# Minibinder variants against an SMP domain-containing protein

An aspartate in a target loop stood out at the binding site, its negative charge close to a glutamate of the starting binder. The target was an SMP domain-containing protein from the 50 kb inversion clade, possibly a single domain of it, and the binder had 72 residues and three helices.

Target sequence: MSGHGQLKKPTHHEPVKHVDHDAPMVATGYGSAAIDGDPITIGEALEAVITSVGDKPVNQSDAAAISAAEIRATGEKNIRPGGVGAAAQSAATQNSHVTRREEMTRLSDVLTDATGKLPMDKAVTKEDAEAVYDAEVQSPRLGDAAQLNSEPGGVAASMVTAANLNQQN

Starting binder sequence: SSSLESKLVVVHELKTYIKKNRKERRKAKKGSKIYKELTKAIRYYEQELANVVSTMTEEEIIYVARQIKKAQ

Co-folded model of the target and the binder:
Amino acid sequence: MSGHGQLKKPTHHEPVKHVDHDAPMVATGYGSAAIDGDPITIGEALEAVITSVGDKPVNQSDAAAISAAEIRATGEKNIRPGGVGAAAQSAATQNSHVTRREEMTRLSDVLTDATGKLPMDKAVTKEDAEAVYDAEVQSPRLGDAAQLNSEPGGVAASMVTAANLNQQN
Amino acid sequence: SSSLESKLVVVHELKTYIKKNRKERRKAKKGSKIYKELTKAIRYYEQELANVVSTMTEEEIIYVARQIKKAQ
């Protein structure tokens, strides 16, 4: 068990393989390639964040966005104790007391199995994405940093993209 | 093109390597030589994952995430 710590340096990023035919690119972007026919749900949009920025430590903006997404999914006034929003808020608070990034809670830790952790789920709408975007961008204002845009690859970005894809069919 | 299918394979492999190394690291004593070696491996794979993801649109990221979940 202790012998697997060495970095493997193979060229596992192999040179381009047979999949390098420029498959017919959909002129309208990758909408049809990204969707297998079913609408993208809020839980799925949250899980996609793991792929883009899953290693990022959870911050207050993330927690606000995730909490808003949960509220949109459930239709309830508040997030649930023990739900994904509560976990994100706890992680953001705990991370503010930790100095080593290795010890911080990451988005992947909170968002794993978001589809199963949401008591109710639904297809992402534009209204859902707007609510999540507003929540994400408002949190940094109190930090004086004036971070006015959502984070690329983050929660709001995933929700906006999911809403757009759901509109296209 | 290096196409979305190639990126899917690479992302899936990198996430698998990261998960395995993190599982092994949780078993190791913090500060030990093994812990440090696993941390370096994780950092290497995380950087490679970030490099691949930086070439992807959000649409591609959602597609890849959905496909990896289905493969489990």

Every structure and binding effect described here was computed, not measured.

## 1. p.Lys69Glu

Binder Lys69, in helix 3, formed a salt bridge with target Glu47 and a hydrogen bond to Thr115. The predicted outcome of p.Lys69Glu was a large loss of binding. No reliable binding position emerged, plausibly because the reversed charge repelled Glu47. The starting design remained the current lead.

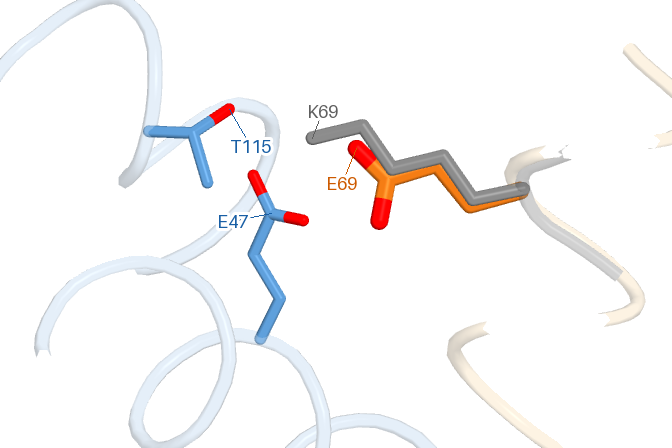
p.Lys69Glu laid onto the earlier pose by target Glu47 and Thr115, with the old side chain gray, the new one orange and target residues blue. Only one of the repeated predictions is pictured each time, with dashes for its possible hydrogen bonds; the discussion ignores those that don't recur across predictions.

## 2. p.Glu59Arg

Binder Glu59, in helix 3, rested against target Thr161 and Leu165. The mutation gave a far worse predicted binder and was dropped. The complex could not be modelled with confidence, so the contacts offered no explanation.

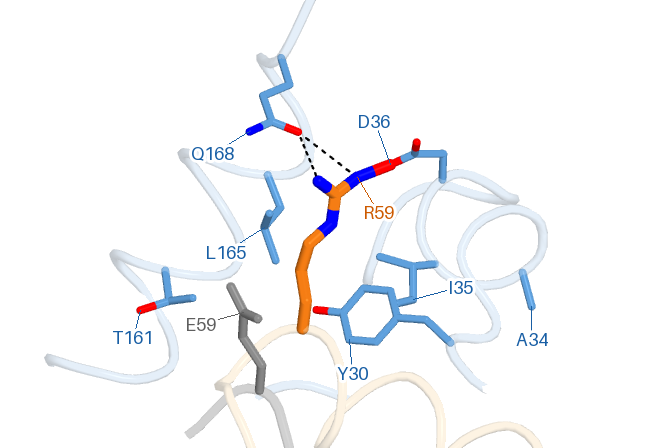
p.Glu59Arg with target residues including Tyr30, Asp36, Thr161 and Leu165.

## 3. p.Glu58Ile

Binder Glu58, in helix 3, hydrogen-bonded to the backbone of target Gly153 and lay against Thr161. The mutation was flagged for a possible large affinity loss and rejected. The binder's placement became uncertain; a branched hydrophobic side chain may have fitted poorly here.

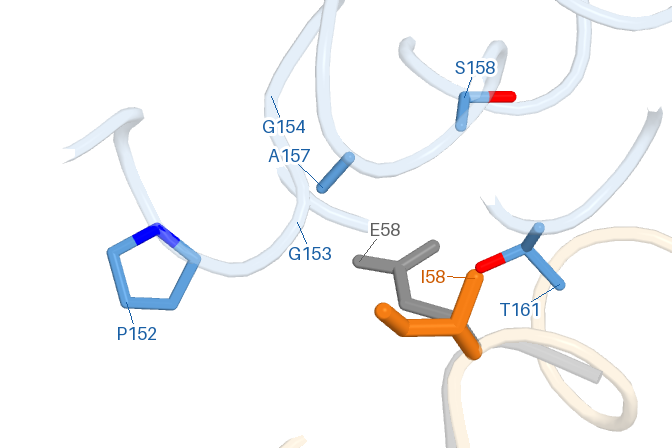
p.Glu58Ile laid onto the earlier pose, near target Gly153, Ser158 and Thr161.

## 4. p.Glu59Ile and p.Arg66Tyr

In binder helix 3, Glu59 touched target Thr161 and Leu165. Binder Arg66 formed salt bridges with target Asp36 and Glu44, hydrogen-bonded to the backbone of Asp38 and Pro39, and leaned on Ile40. The computed outcome of the pair was a large loss of binding, and neither was kept. No dependable pose was found. Tyrosine cannot replace arginine's salt bridges, a likely cost, though neither mutation was tested alone.

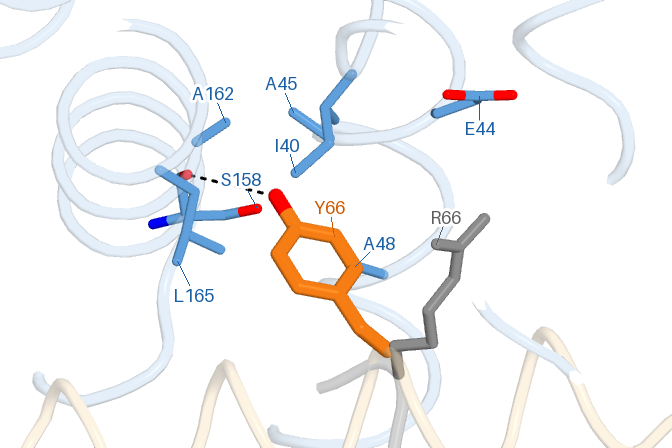
p.Arg66Tyr with target residues including Ile40, Glu44 and Ala48.

## 5. p.Tyr45Trp and p.Glu60Trp

Neither binder Tyr45 (helix 2) nor Glu60 (helix 3) had a lasting target contact. Together the mutations made a worse predicted binder and were set aside. In a different pose, Trp60 met target Thr51 and Ser52 while Trp45 stayed unengaged. The new packing may have displaced a better arrangement.

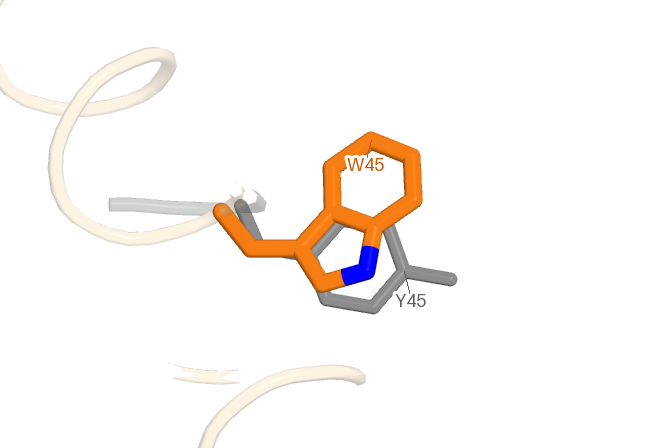
p.Tyr45Trp with the old binder laid onto the new pose and no target residue near enough to draw.

## 6. p.Leu49Lys

Binder Leu49, in helix 2, made no consistent contact with the target. The mutation was flagged for a possible large affinity gain, and the variant became the current lead. Lys49 formed a salt bridge with target Asp55, the loop aspartate beside binder Glu46. The positive charge probably both attracted Asp55 and offset the repulsion between the two acids. The pose shifted, bringing binder Val10 against target Val19 and breaking the hydrogen bond from binder Lys15 to target Thr51.

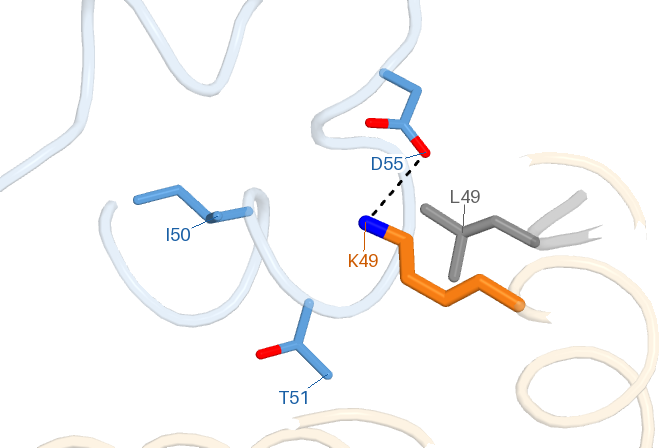
p.Leu49Lys with target Ile50, Thr51 and Asp55.

## 7. p.Ile18Gln

Binder Ile18, in helix 1, only grazed target Asp55. The outcome of p.Ile18Gln was a predicted loss of binding, so isoleucine stayed. Gln18 held no regular contact, and the salt bridge from binder Lys30 to target Glu103 disappeared. Isoleucine may have helped position this part of the binder.

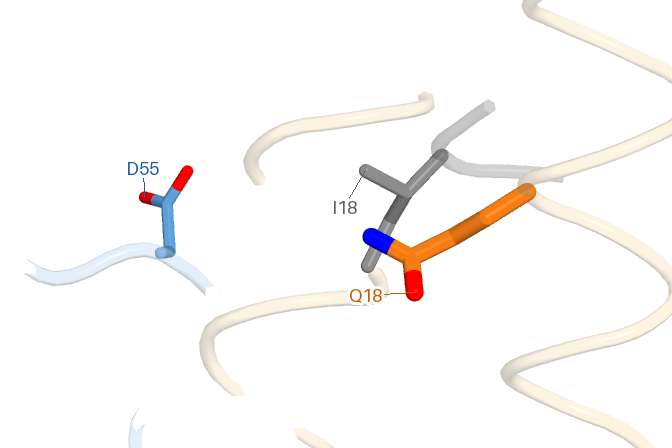
p.Ile18Gln with target Asp55.

## 8. p.Val64Glu

Binder Val64, in helix 3, brushed target Thr51. The variant was modelled as a worse binder and discarded. Glu64 gained a hydrogen bond to Thr51, but the shifted pose lost the packing of binder Val10 on target Val19 and of binder Lys69 on target Glu47. Stripping water from a carboxylate may also have cost more than the bond returned.

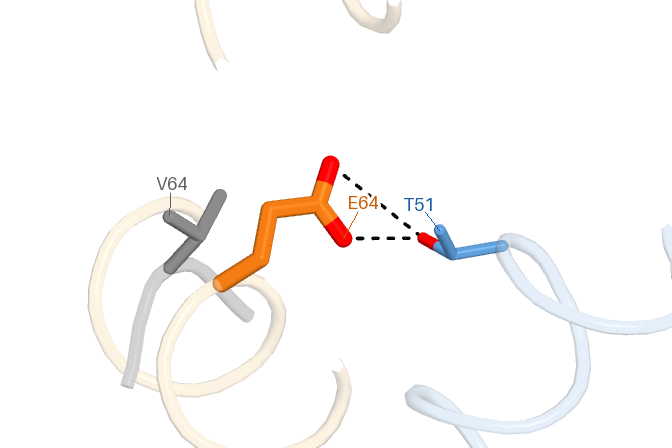
p.Val64Glu with target Thr51.

## 9. p.Lys15Trp and p.Glu46Asp

Binder Lys15 (helix 1) lightly touched target Ile50, while binder Glu46 (helix 2) lay against the like-charged Asp55. The pair drew a flag for possible affinity loss and was not retained. Trp15 packed against target Ile50 and Ser108, and Asp46 hydrogen-bonded to the Asp55 backbone. However, binder Lys49 lost its salt bridge to Asp55, a plausible cause that could not be assigned to either mutation.

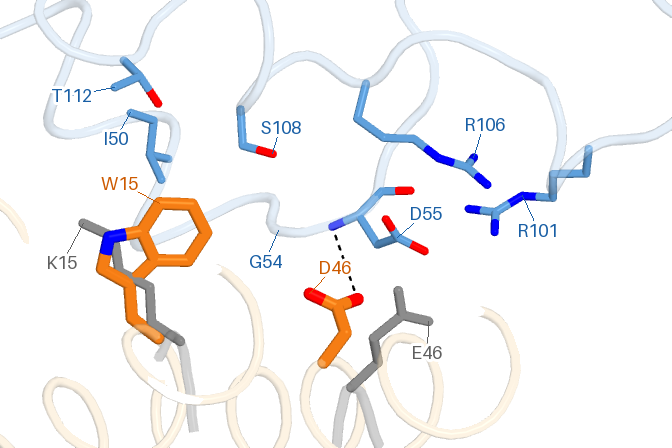
p.Lys15Trp and p.Glu46Asp with target residues including Ile50, Gly54, Asp55 and Ser108.

## 10. p.Glu58Phe

Binder Glu58 still contacted target Thr161 and the Gly153 backbone. The predicted outcome of p.Glu58Phe was a large loss of binding, leaving the current lead unchanged. The ring packed among target Ala48, Ser158, Thr161, Ala162 and Leu165, but the binder moved and lost contacts with target Val19 and Glu103. As with isoleucine, hydrophobic bulk here seemed to disturb the wider fit.

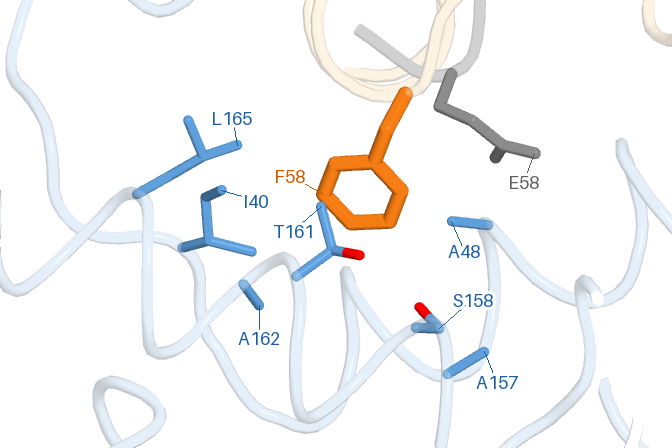
p.Glu58Phe with target residues including Ala48, Ser158, Thr161 and Leu165.

## 11. p.Glu58Gly and p.Ala65Ser

In binder helix 3, Glu58 met target Gly153 and Thr161, and Ala65 sat on target Ala48. The pair gave a better predicted binder, which became the current lead. Gly58 scarcely reached Thr161, Ser65 stayed on Ala48, and binder Ile61 gained packing against Ala48. Removing a side chain may have let the helix settle, although the credit could not be divided. The Gly153 hydrogen bond appeared dispensable.

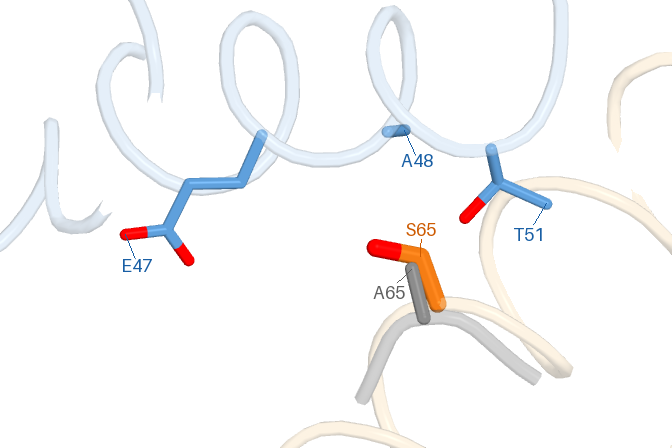
p.Ala65Ser with target Glu47, Ala48 and Thr51.

## 12. p.Ser2Met and p.Lys15Gln

Binder Ser2, in the N-terminal loop, had no persistent target contact, and Lys15 skimmed target Ile50. The flag was a possible affinity gain, and both mutations entered the current lead. Met2 remained unengaged, and Gln15 just reached Ile50 and Thr51. In the shifted pose, binder Lys49 hydrogen-bonded to the backbone of those same target residues. Any benefit may therefore have been indirect, and could have come from either mutation.

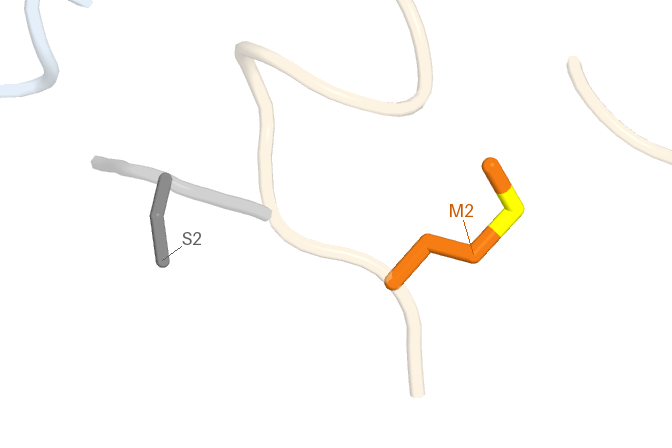
p.Ser2Met with the old binder laid onto the new pose and no target residue near enough to draw.

## 13. p.Ser65Lys

Binder Ser65 rested on target Ala48. The computed outcome of p.Ser65Lys was a large loss of binding, so serine was kept. The variant could not be placed reliably. Lysine was probably too long for a close helix contact that accommodated alanine and serine.

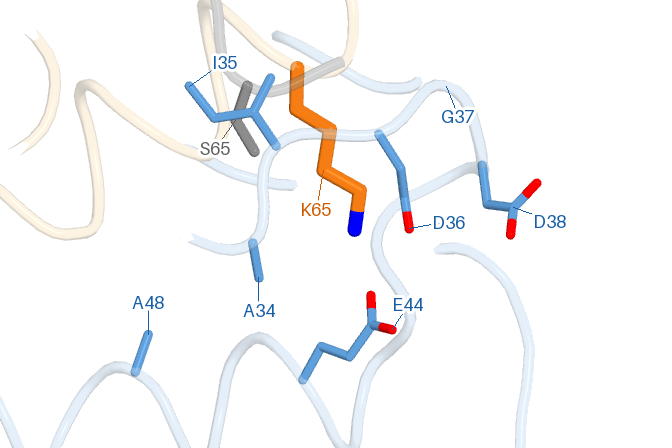
p.Ser65Lys with target residues including Asp36, Asp38, Glu44 and Ala48.

## 14. p.Glu13Asn

Binder Glu13, in helix 1, made glancing contact with target His13 and Val16. The mutation brought no real change in predicted binding and was not adopted. Asn13 had no stable partner. New packing on target Lys9 and Pro10 may have balanced packing lost at target Arg106.

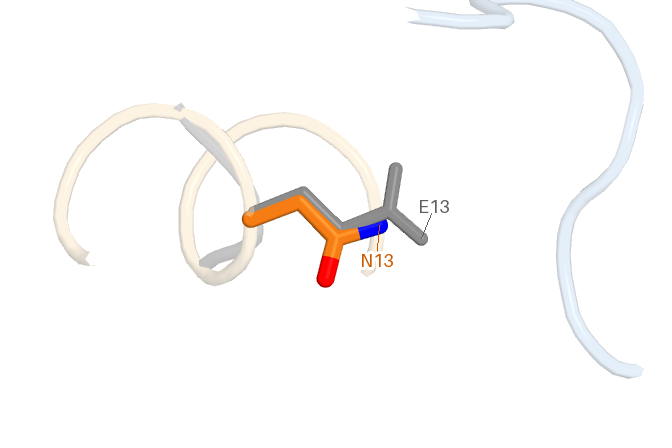
p.Glu13Asn with the old binder laid onto the new pose and no target residue near enough to draw.

## 15. p.Arg22Trp and p.Arg25Lys

Both binder arginines, in helix 1, lay near the like-charged target Arg106. Arg22 packed against it and formed a salt bridge with target Asp109, while Arg25 touched target Glu102 and hydrogen-bonded to its backbone. The pair was flagged as possibly neutral for affinity and was not carried forward. Trp22 kept the Arg106 packing and Lys25 the backbone bond. Binder Arg26 took over the Asp109 salt bridge, so gains may have cancelled losses, which included other contacts with Glu102.

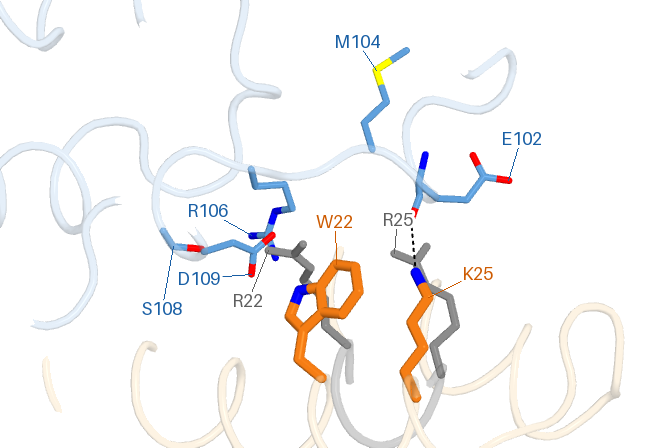
p.Arg22Trp and p.Arg25Lys with target residues including Glu102, Arg106 and Asp109.

## What the predictions favored

Variant 12 was the best overall, predicted to bind far better than the start. It carried p.Ser2Met, p.Lys15Gln, p.Leu49Lys, p.Glu58Gly and p.Ala65Ser.

Final binder sequence: SMSLESKLVVVHELQTYIKKNRKERRKAKKGSKIYKELTKAIRYYEQEKANVVSTMTGEEIIYVSRQIKKAQ

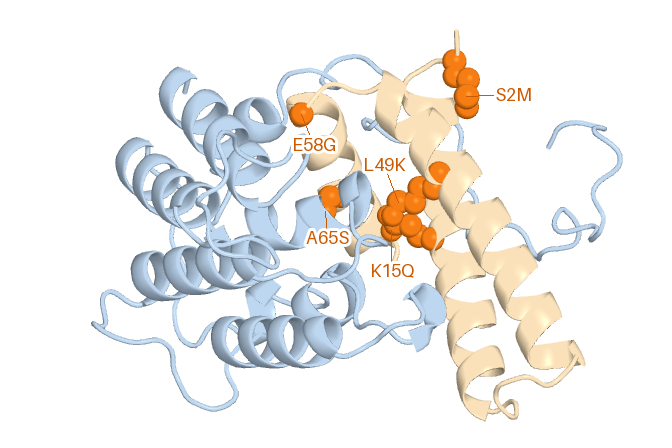
The final complex, with the target pale blue, the binder pale orange and side chains that differ from the start as orange spheres.

The predictions favored positive binder residues facing target acids: Lys49 at Asp55, Arg66 at Glu44, and Lys69 at Glu47 and Asp113. Hydrophobic packing came from binder Ile61 on target Ala48, Thr51 and Ser52, and from binder Ile62 on target Ile40, Thr161 and Ala162. Small side chains suited binder positions 58 and 65, while positions 13, 22 and 25 tolerated the changes tried.

On the binder, the predictions disfavored hydrophobic bulk at 58, a long side chain at 65, charge reversal at 59 or 69, glutamine at 18 and glutamate at 64. Extra local contacts tended not to pay when they displaced existing salt bridges or packing.